Engineer: The target is Replication protein A 14 kDa subunit A from Arabidopsis thaliana: MDTSSPSAFVNGALLRRFIGQKVRTVIQVTGSEIGSVVGKSTDDLQIVVRGSSPPSPLTTYLEVIGIAESDNAIRAETWTNFGNTFDTQNYNELCKLANGEFKHLFI

The starting minibinder is: MEEEKEKELKELEELEEETKEEFRRFKRKFERSLEENKGNKEKQEEYMEVFSLYKSFTNYQLRQIAKQIKEIERQ

Predicted complex (target, then binder):
Amino acid sequence: MDTSSPSAFVNGALLRRFIGQKVRTVIQVTGSEIGSVVGKSTDDLQIVVRGSSPPSPLTTYLEVIGIAESDNAIRAETWTNFGNTFDTQNYNELCKLANGEFKHLFI
Amino acid sequence: MEEEKEKELKELEELEEETKEEFRRFKRKFERSLEENKGNKEKQEEYMEVFSLYKSFTNYQLRQIAKQIKEIERQ
Repeated sequence: MDTSSPSAFVNGALLRRFIGQKVRTVIQVTGSEIGSVVGKSTDDLQIVVRGSSPPSPLTTYLEVIGIAESDNAIRAETWTNFGNTFDTQNYNELCKLANGEFKHLFI
Repeated sequence: MEEEKEKELKELEELEEETKEEFRRFKRKFERSLEENKGNKEKQEEYMEVFSLYKSFTNYQLRQIAKQIKEIERQ
């Protein structure tokens, strides 16, 4: 059993709890620079995602799996375009459940 | 390059399989939790809500991964 594979479900408010750990999140892309993508978390906090080779072109919503570097930064390992619409409220609820009373189901 | 494309596809295919396995692991734990709370309607409804949200997200994620794999394969 590889228990080190799962990435934690996070939004912007939760990211600081997982610094140094593998996380997954969804951002609404607001900008793209060489070596980074800047976006807004599903709970409206700025996230900078660093790494090479994001999808081209980017869709509005982007799933990122990577290592949390700080309370607002992730080093990407995998990028997935999530299209131009996404249910951010349901995602925030999923993050709450996965990191609260029901976390034993996700570990 | 073709090597970079093959690496990207491999990473996405691995993510696809990891995502499926994560959901199967979750489902086993979810089923156990329902059994442990047999007769507690309120608690079972809470677990069903968690299952519904995660299943919906997992299905959406798998669809997006599959689309991205197909897009890369067509390049």

All structures, and all verdicts on whether binding rises, falls or holds, are computed rather than measured.

The first design changes binder leucine 15 to asparagine, in helix 1, where the leucine rests against target Ile65. Does it gain or lose affinity?

Analyst: It loses predicted affinity, so the starting design remains the current lead. Asn15 meets target Thr78 instead, and giving up a hydrophobic contact with Ile65 may be the cost.

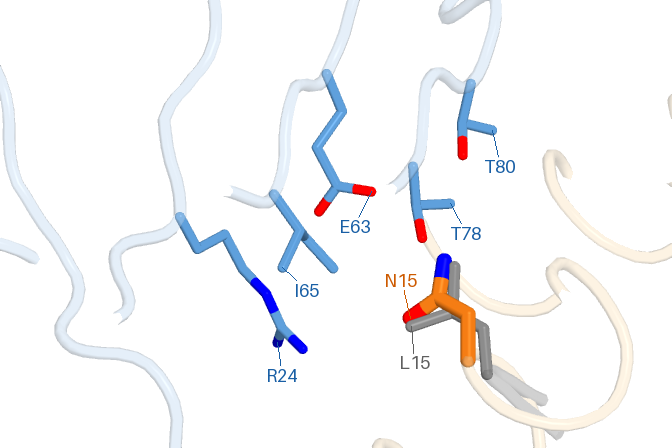
Leucine 15 to asparagine, with the old side chain gray, the new one orange, and target Arg24, Glu63, Ile65, Thr78 and Thr80 blue. Throughout, dashed lines are the polar contacts of just the one model drawn; some don't hold up in repeat predictions, and the text doesn't count them.

Engineer: Next come lysine 29 to tyrosine and, in helix 2, glutamine 64 to asparagine and glutamine 68 to tyrosine. Lys29 touches target Leu105 and hydrogen-bonds to the Ile107 backbone, Gln64 touches target Phe82, and Gln68 bonds to the target backbone at Trp79 and Asn81. Is that favourable or unfavourable?

Analyst: Unfavourable, by prediction. Tyr29 lies against target Leu105 and Ile107, Asn64 keeps Phe82, and Tyr68 reaches target Pro55. The lost backbone hydrogen bonds may be responsible, though no single change can be blamed.

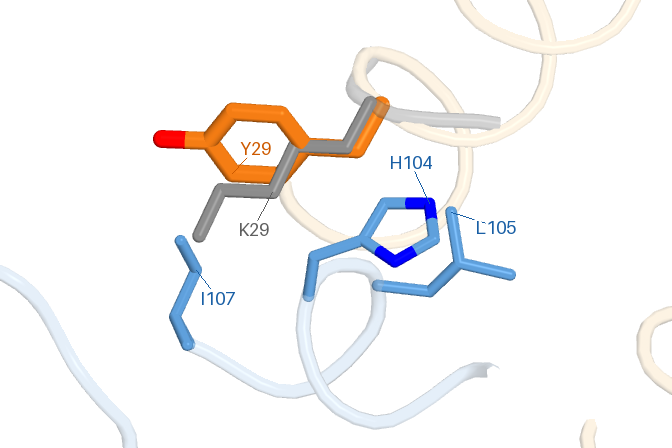
Lysine 29 to tyrosine, beside target His104, Leu105 and Ile107.

Engineer: Binder Ser33, in helix 1, only grazes target His104 and Leu105. How does serine 33 to histidine compare with the current lead?

Analyst: It matches the lead closely in predicted affinity and is not kept. His33 makes fuller contact with both residues, which apparently adds little.

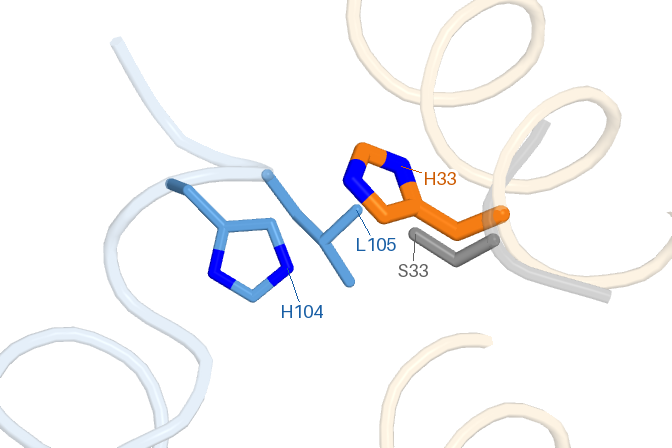
Serine 33 to histidine, beside target His104 and Leu105.

Engineer: Would you expect phenylalanine 30 to serine, serine 33 to glutamine and tyrosine 54 to isoleucine to destabilise the complex? Phe30 and Ser33 skim target Leu105, while Tyr54, in helix 2, sits against target Phe9, Leu94 and Phe106.

Analyst: Yes, the complex is predicted to be destabilised. Ser30 stays marginal and Gln33 engages target His104 and Leu105, but Ile54 loses target Phe9. Binder Val50 and Leu53 also shed contacts. This hydrophobic patch may need an aromatic ring's reach, although that change is not isolated.

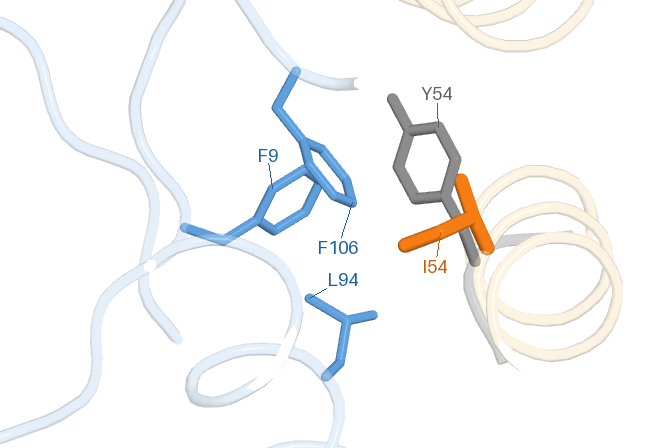
Tyrosine 54 to isoleucine, among target Phe9, Leu94 and Phe106.

Engineer: Do arginine 25 to leucine, lysine 29 to methionine and glutamine 64 to asparagine weaken binding? Arg25, in helix 1, has no stable partner, Lys29 holds the target's C-terminal end, and Gln64 touches target Phe82.

Analyst: No, predicted binding looks unaffected, and the lead stands. Leu25 and Met29 both touch target Ile107, and Asn64 retains Phe82. The added nonpolar contact may offset the loss of Lys29's hydrogen bond.

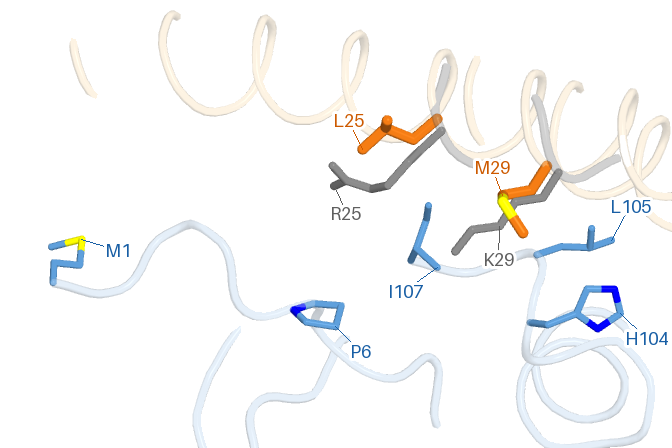
Lysine 29 to methionine and arginine 25 to leucine, near target Met1, Pro6, His104, Leu105 and Ile107.

Engineer: Take that unpartnered position alone, with arginine 25 to methionine. Is affinity gained or lost?

Analyst: Neither; computed affinity is unchanged, so Arg25 stays. Met25 reaches target Ile107 while binder Lys29 loses its bond there, possibly an even trade.

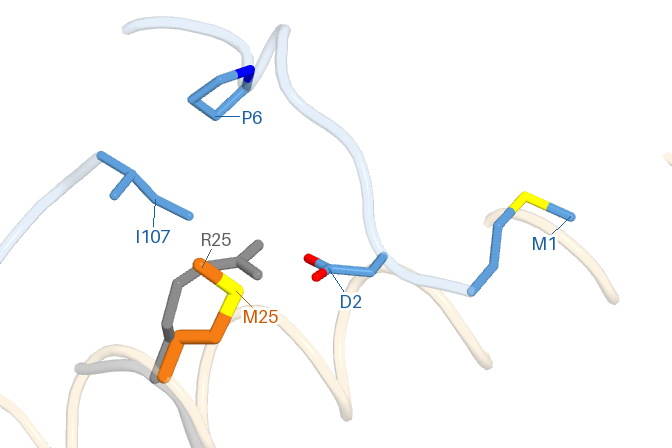
Arginine 25 to methionine, near target Met1, Asp2, Pro6 and Ile107.

Engineer: Now consider leucine 53 to valine, tyrosine 54 to phenylalanine and tyrosine 60 to phenylalanine, all in helix 2. Leu53 touches target Asn90 and Glu93, and Tyr54 occupies the hydrophobic patch. Tyr60 contacts target Phe82 and Phe86 and bonds to the Phe82 and Thr85 backbone. Favourable or unfavourable?

Analyst: Favourable in the predictions, and this becomes the current lead. Val53 touches target Glu93, Leu94 and Leu97, and its backbone hydrogen-bonds to Asn90. Both phenylalanines keep their ring contacts, though position 60 loses its hydrogen bonds. A closer fit against the target's leucines is a plausible reason, but the credit belongs to the set.

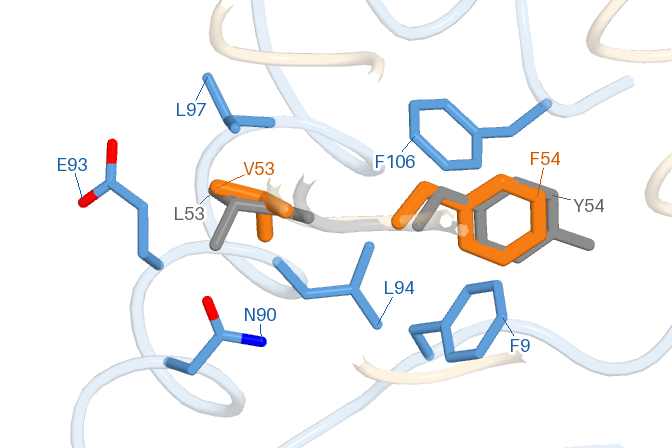
Leucine 53 to valine and tyrosine 54 to phenylalanine, with target Phe9, Asn90, Glu93, Leu94, Leu97 and Phe106.

Engineer: Binder Glu49, in helix 2, sits near another negative charge, target Glu93. How does glutamate 49 to histidine compare with the lead?

Analyst: It outperforms the lead in predicted affinity and is carried forward. His49 rests against Glu93 and hydrogen-bonds to it, probably replacing repulsion with attraction.

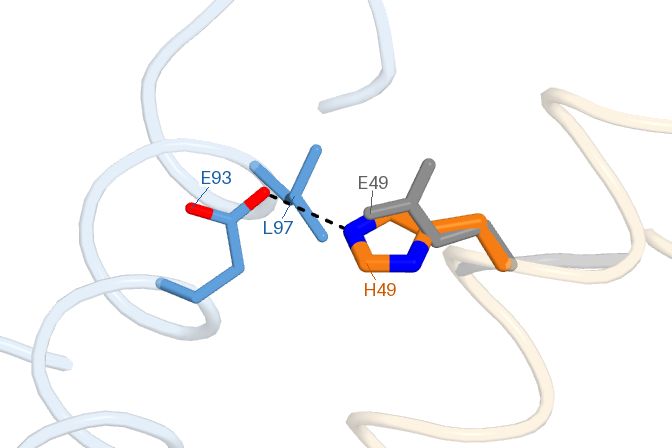
Glutamate 49 to histidine, beside target Glu93 and Leu97.

Engineer: Would leucine 15 to aspartate, phenylalanine 26 to valine and phenylalanine 60 to tyrosine destabilise the complex? Leu15 now only brushes target Ile65, Thr78 and Thr80. Phe26, in helix 1, contacts target Leu105 and Phe106, and Phe60 contacts target Phe82 and Phe86.

Analyst: No, modelled stability stays about the same, and the lead is retained. Asp15 is peripheral, Val26 keeps only Phe106, and Tyr60 regains its backbone bonds. Gains and losses may cancel, or each may be small.

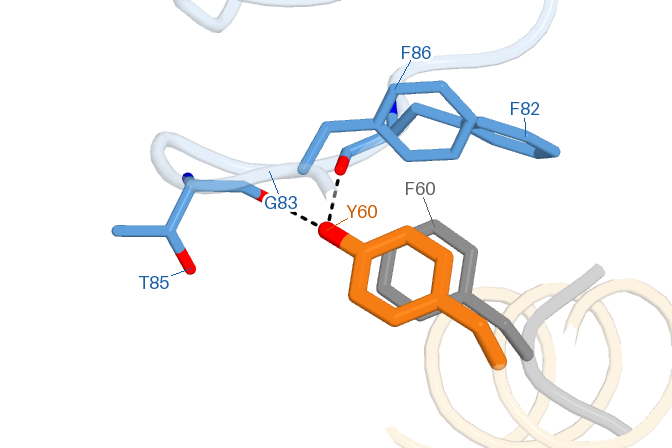
Phenylalanine 60 to tyrosine, with target Phe82, Gly83, Thr85 and Phe86.

Engineer: Do phenylalanine 54 to tyrosine, phenylalanine 60 to tyrosine and glutamine 68 to alanine weaken binding? Both rings lie against target phenylalanines, while Gln68 touches target Thr80 and bonds to the neighbouring backbone.

Analyst: No, computed binding looks unaffected, so the lead holds. Tyr54 keeps the same partners, Tyr60 recovers its hydrogen bonds, and Ala68 has no lasting contact. That hints that Val53 mattered more to the earlier gain than removing the hydroxyls, though the alanine clouds the comparison.

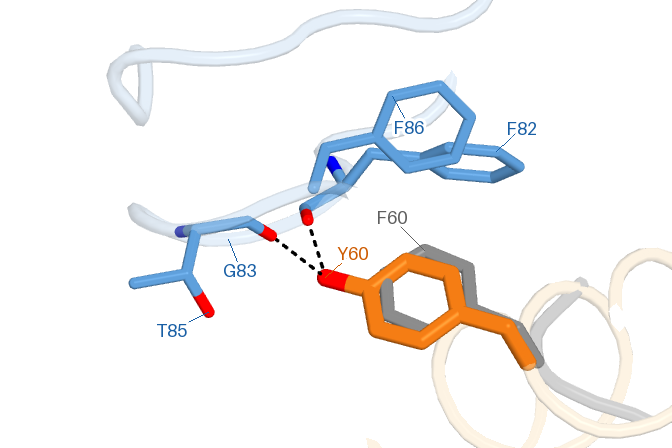
Phenylalanine 60 to tyrosine, beside target Phe82, Gly83, Thr85 and Phe86.

Engineer: Leucine 15 to asparagine returns, now on a lead where the leucine merely skims the target. Does it gain or lose affinity?

Analyst: Neither; predicted affinity is unchanged, and Leu15 stays. Asn15 just grazes target Thr80. The same change hurts the starting design, perhaps because the leucine there has a firmer contact to lose.

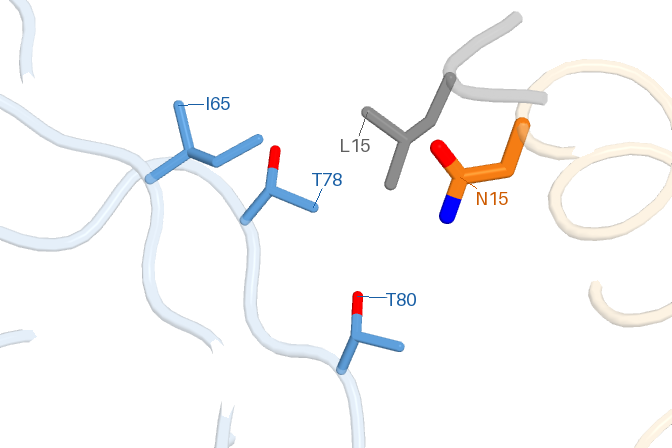
Leucine 15 to asparagine, near target Ile65, Thr78 and Thr80.

Engineer: Are phenylalanine 26 to methionine, glutamate 46 to aspartate and histidine 49 to lysine favourable or unfavourable together? Phe26 touches target Leu105 and Phe106, Glu46 in helix 2 touches target Phe102 near Glu101, and His49 bonds to target Glu93.

Analyst: Unfavourable, as modelled. Met26 keeps both partners, Asp46 keeps Phe102 without the close like charge, and Lys49 forms a salt bridge with Glu93. These contacts do not explain the decline.

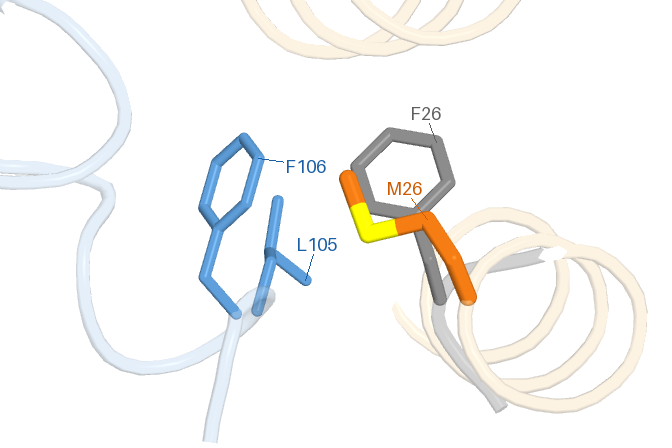
Phenylalanine 26 to methionine, against target Leu105 and Phe106.

Engineer: Would you expect phenylalanine 26 to tryptophan, phenylalanine 57 to glutamate and glutamine 64 to tyrosine to destabilise the complex? Phe57, in helix 2, nestles among target Phe9, Phe82, Phe86, Tyr91 and Leu94. Phe26 meets target Leu105 and Phe106, and Gln64 meets target Phe82.

Analyst: No, stability is expected to stay about the same, and the lead is unchanged. Glu57 loses target Phe9 and Phe82. However, Trp26 adds a bond to the target's Leu105 backbone, and Tyr64 spreads over target Asn81 to Gly83, bonding to the Gly83 backbone. These additions may mask a penalty for putting charge in a hydrophobic site.

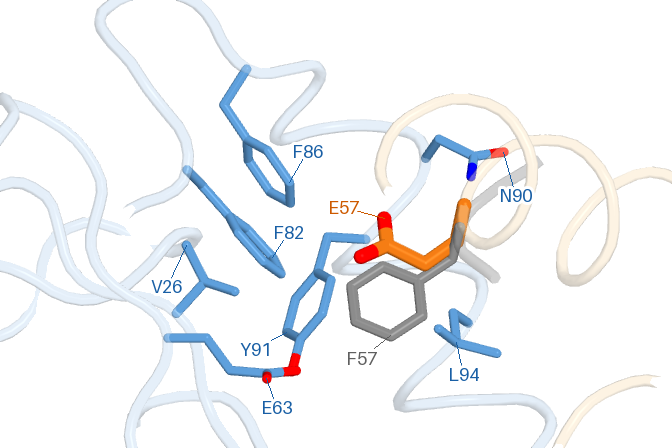
Phenylalanine 57 to glutamate, among target Val26, Glu63, Phe82, Phe86, Asn90, Tyr91 and Leu94.

Engineer: Do glutamate 18 to aspartate, glutamine 64 to serine and glutamine 68 to asparagine weaken binding? Glu18, in helix 1, has no consistent partner, Gln64 touches target Phe82, and Gln68 engages target Trp79 to Asn81.

Analyst: No, they slightly strengthen predicted binding, making this the current lead. Asp18 remains unengaged, Ser64 keeps Phe82, and Asn68 keeps only the bond to the Asn81 backbone. The contacts offer no clear reason for the small gain.

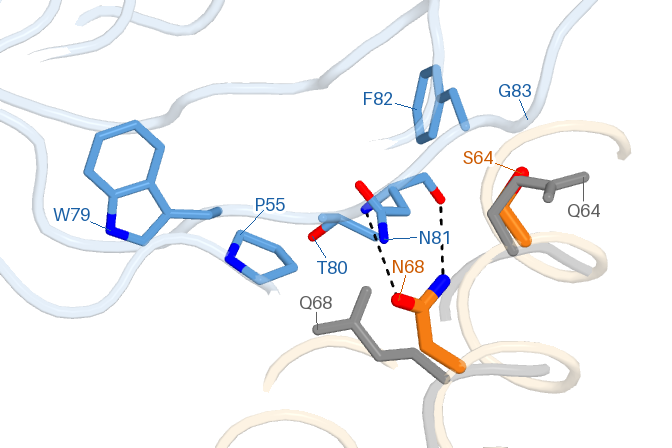
Glutamine 68 to asparagine and glutamine 64 to serine, with target Pro55 and Trp79 through Gly83.

Engineer: Is affinity gained or lost with tyrosine 47 to leucine, valine 53 to serine and phenylalanine 60 to leucine? Along helix 2, Tyr47 covers target Phe102 and Leu105, Val53 meets target Glu93, Leu94 and Leu97, and Phe60 meets target Phe82 and Phe86.

Analyst: Predicted affinity is lost. Leu47 keeps only Phe102, Ser53 hardly reaches Leu94 and Leu97, and Leu60 retains both partners. Thinner hydrophobic coverage is the likely cause, though the changes cannot be separated.

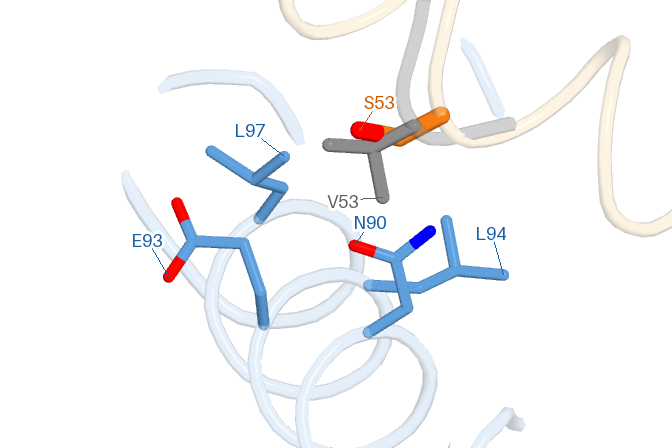
Valine 53 to serine, near target Asn90, Glu93, Leu94 and Leu97.

Engineer: How does phenylalanine 60 to histidine, replacing the ring against target Phe82 and Phe86, compare with the lead?

Analyst: It matches the lead closely in computed affinity and is not adopted. His60 keeps both contacts and bonds to the Phe82 backbone, suggesting that a more polar ring also suits this site.

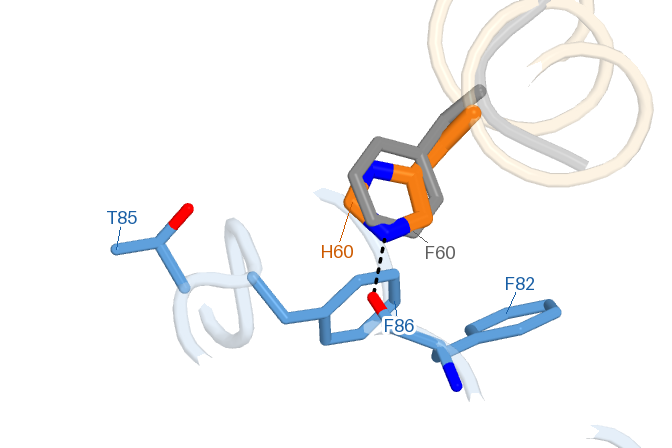
Phenylalanine 60 to histidine, beside target Phe82, Thr85 and Phe86.

Engineer: Which design is best overall?

Analyst: The one carrying Asp18, His49, Val53, Phe54, Phe60, Ser64 and Asn68. It is predicted to bind far better than the start, with a confidently modelled interface.

Its sequence is: MEEEKEKELKELEELEEDTKEEFRRFKRKFERSLEENKGNKEKQEEYMHVFSVFKSFTNFQLRSIAKNIKEIERQ

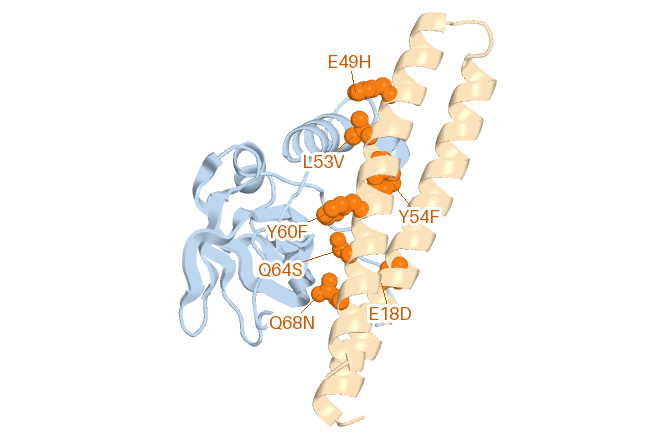
The final complex, with the target pale blue, the binder pale orange, and side chains that differ from the start as orange spheres.

Engineer: What does this target want from a binder?

Analyst: The predictions favour a hydrophobic face on helix 2. Binder Tyr47, Val50, Val53 and Phe54 cover target Phe9, Leu94, Leu97, Phe102, Leu105 and Phe106, supported by Phe26 from helix 1. Binder Phe57 and Phe60 meet the aromatic cluster around target Phe82 and Phe86. Position 60 also accepts histidine and probably tyrosine, whereas glutamate at 57 is seen to be tolerated only alongside larger rings elsewhere.

Around that face, they favour histidine over glutamate at binder position 49, opposite target Glu93, the only gain traced to a single change. Binder Glu22 and Lys43 retain salt bridges to target Arg24 and Glu101, and short polar residues suffice at binder positions 64 and 68. Extra contacts from positions 25 and 33 bring no predicted benefit.

They argue against an acid facing target Glu93 and, more tentatively because the changes come in groups, against serine at binder position 53 or losing the ring at 54.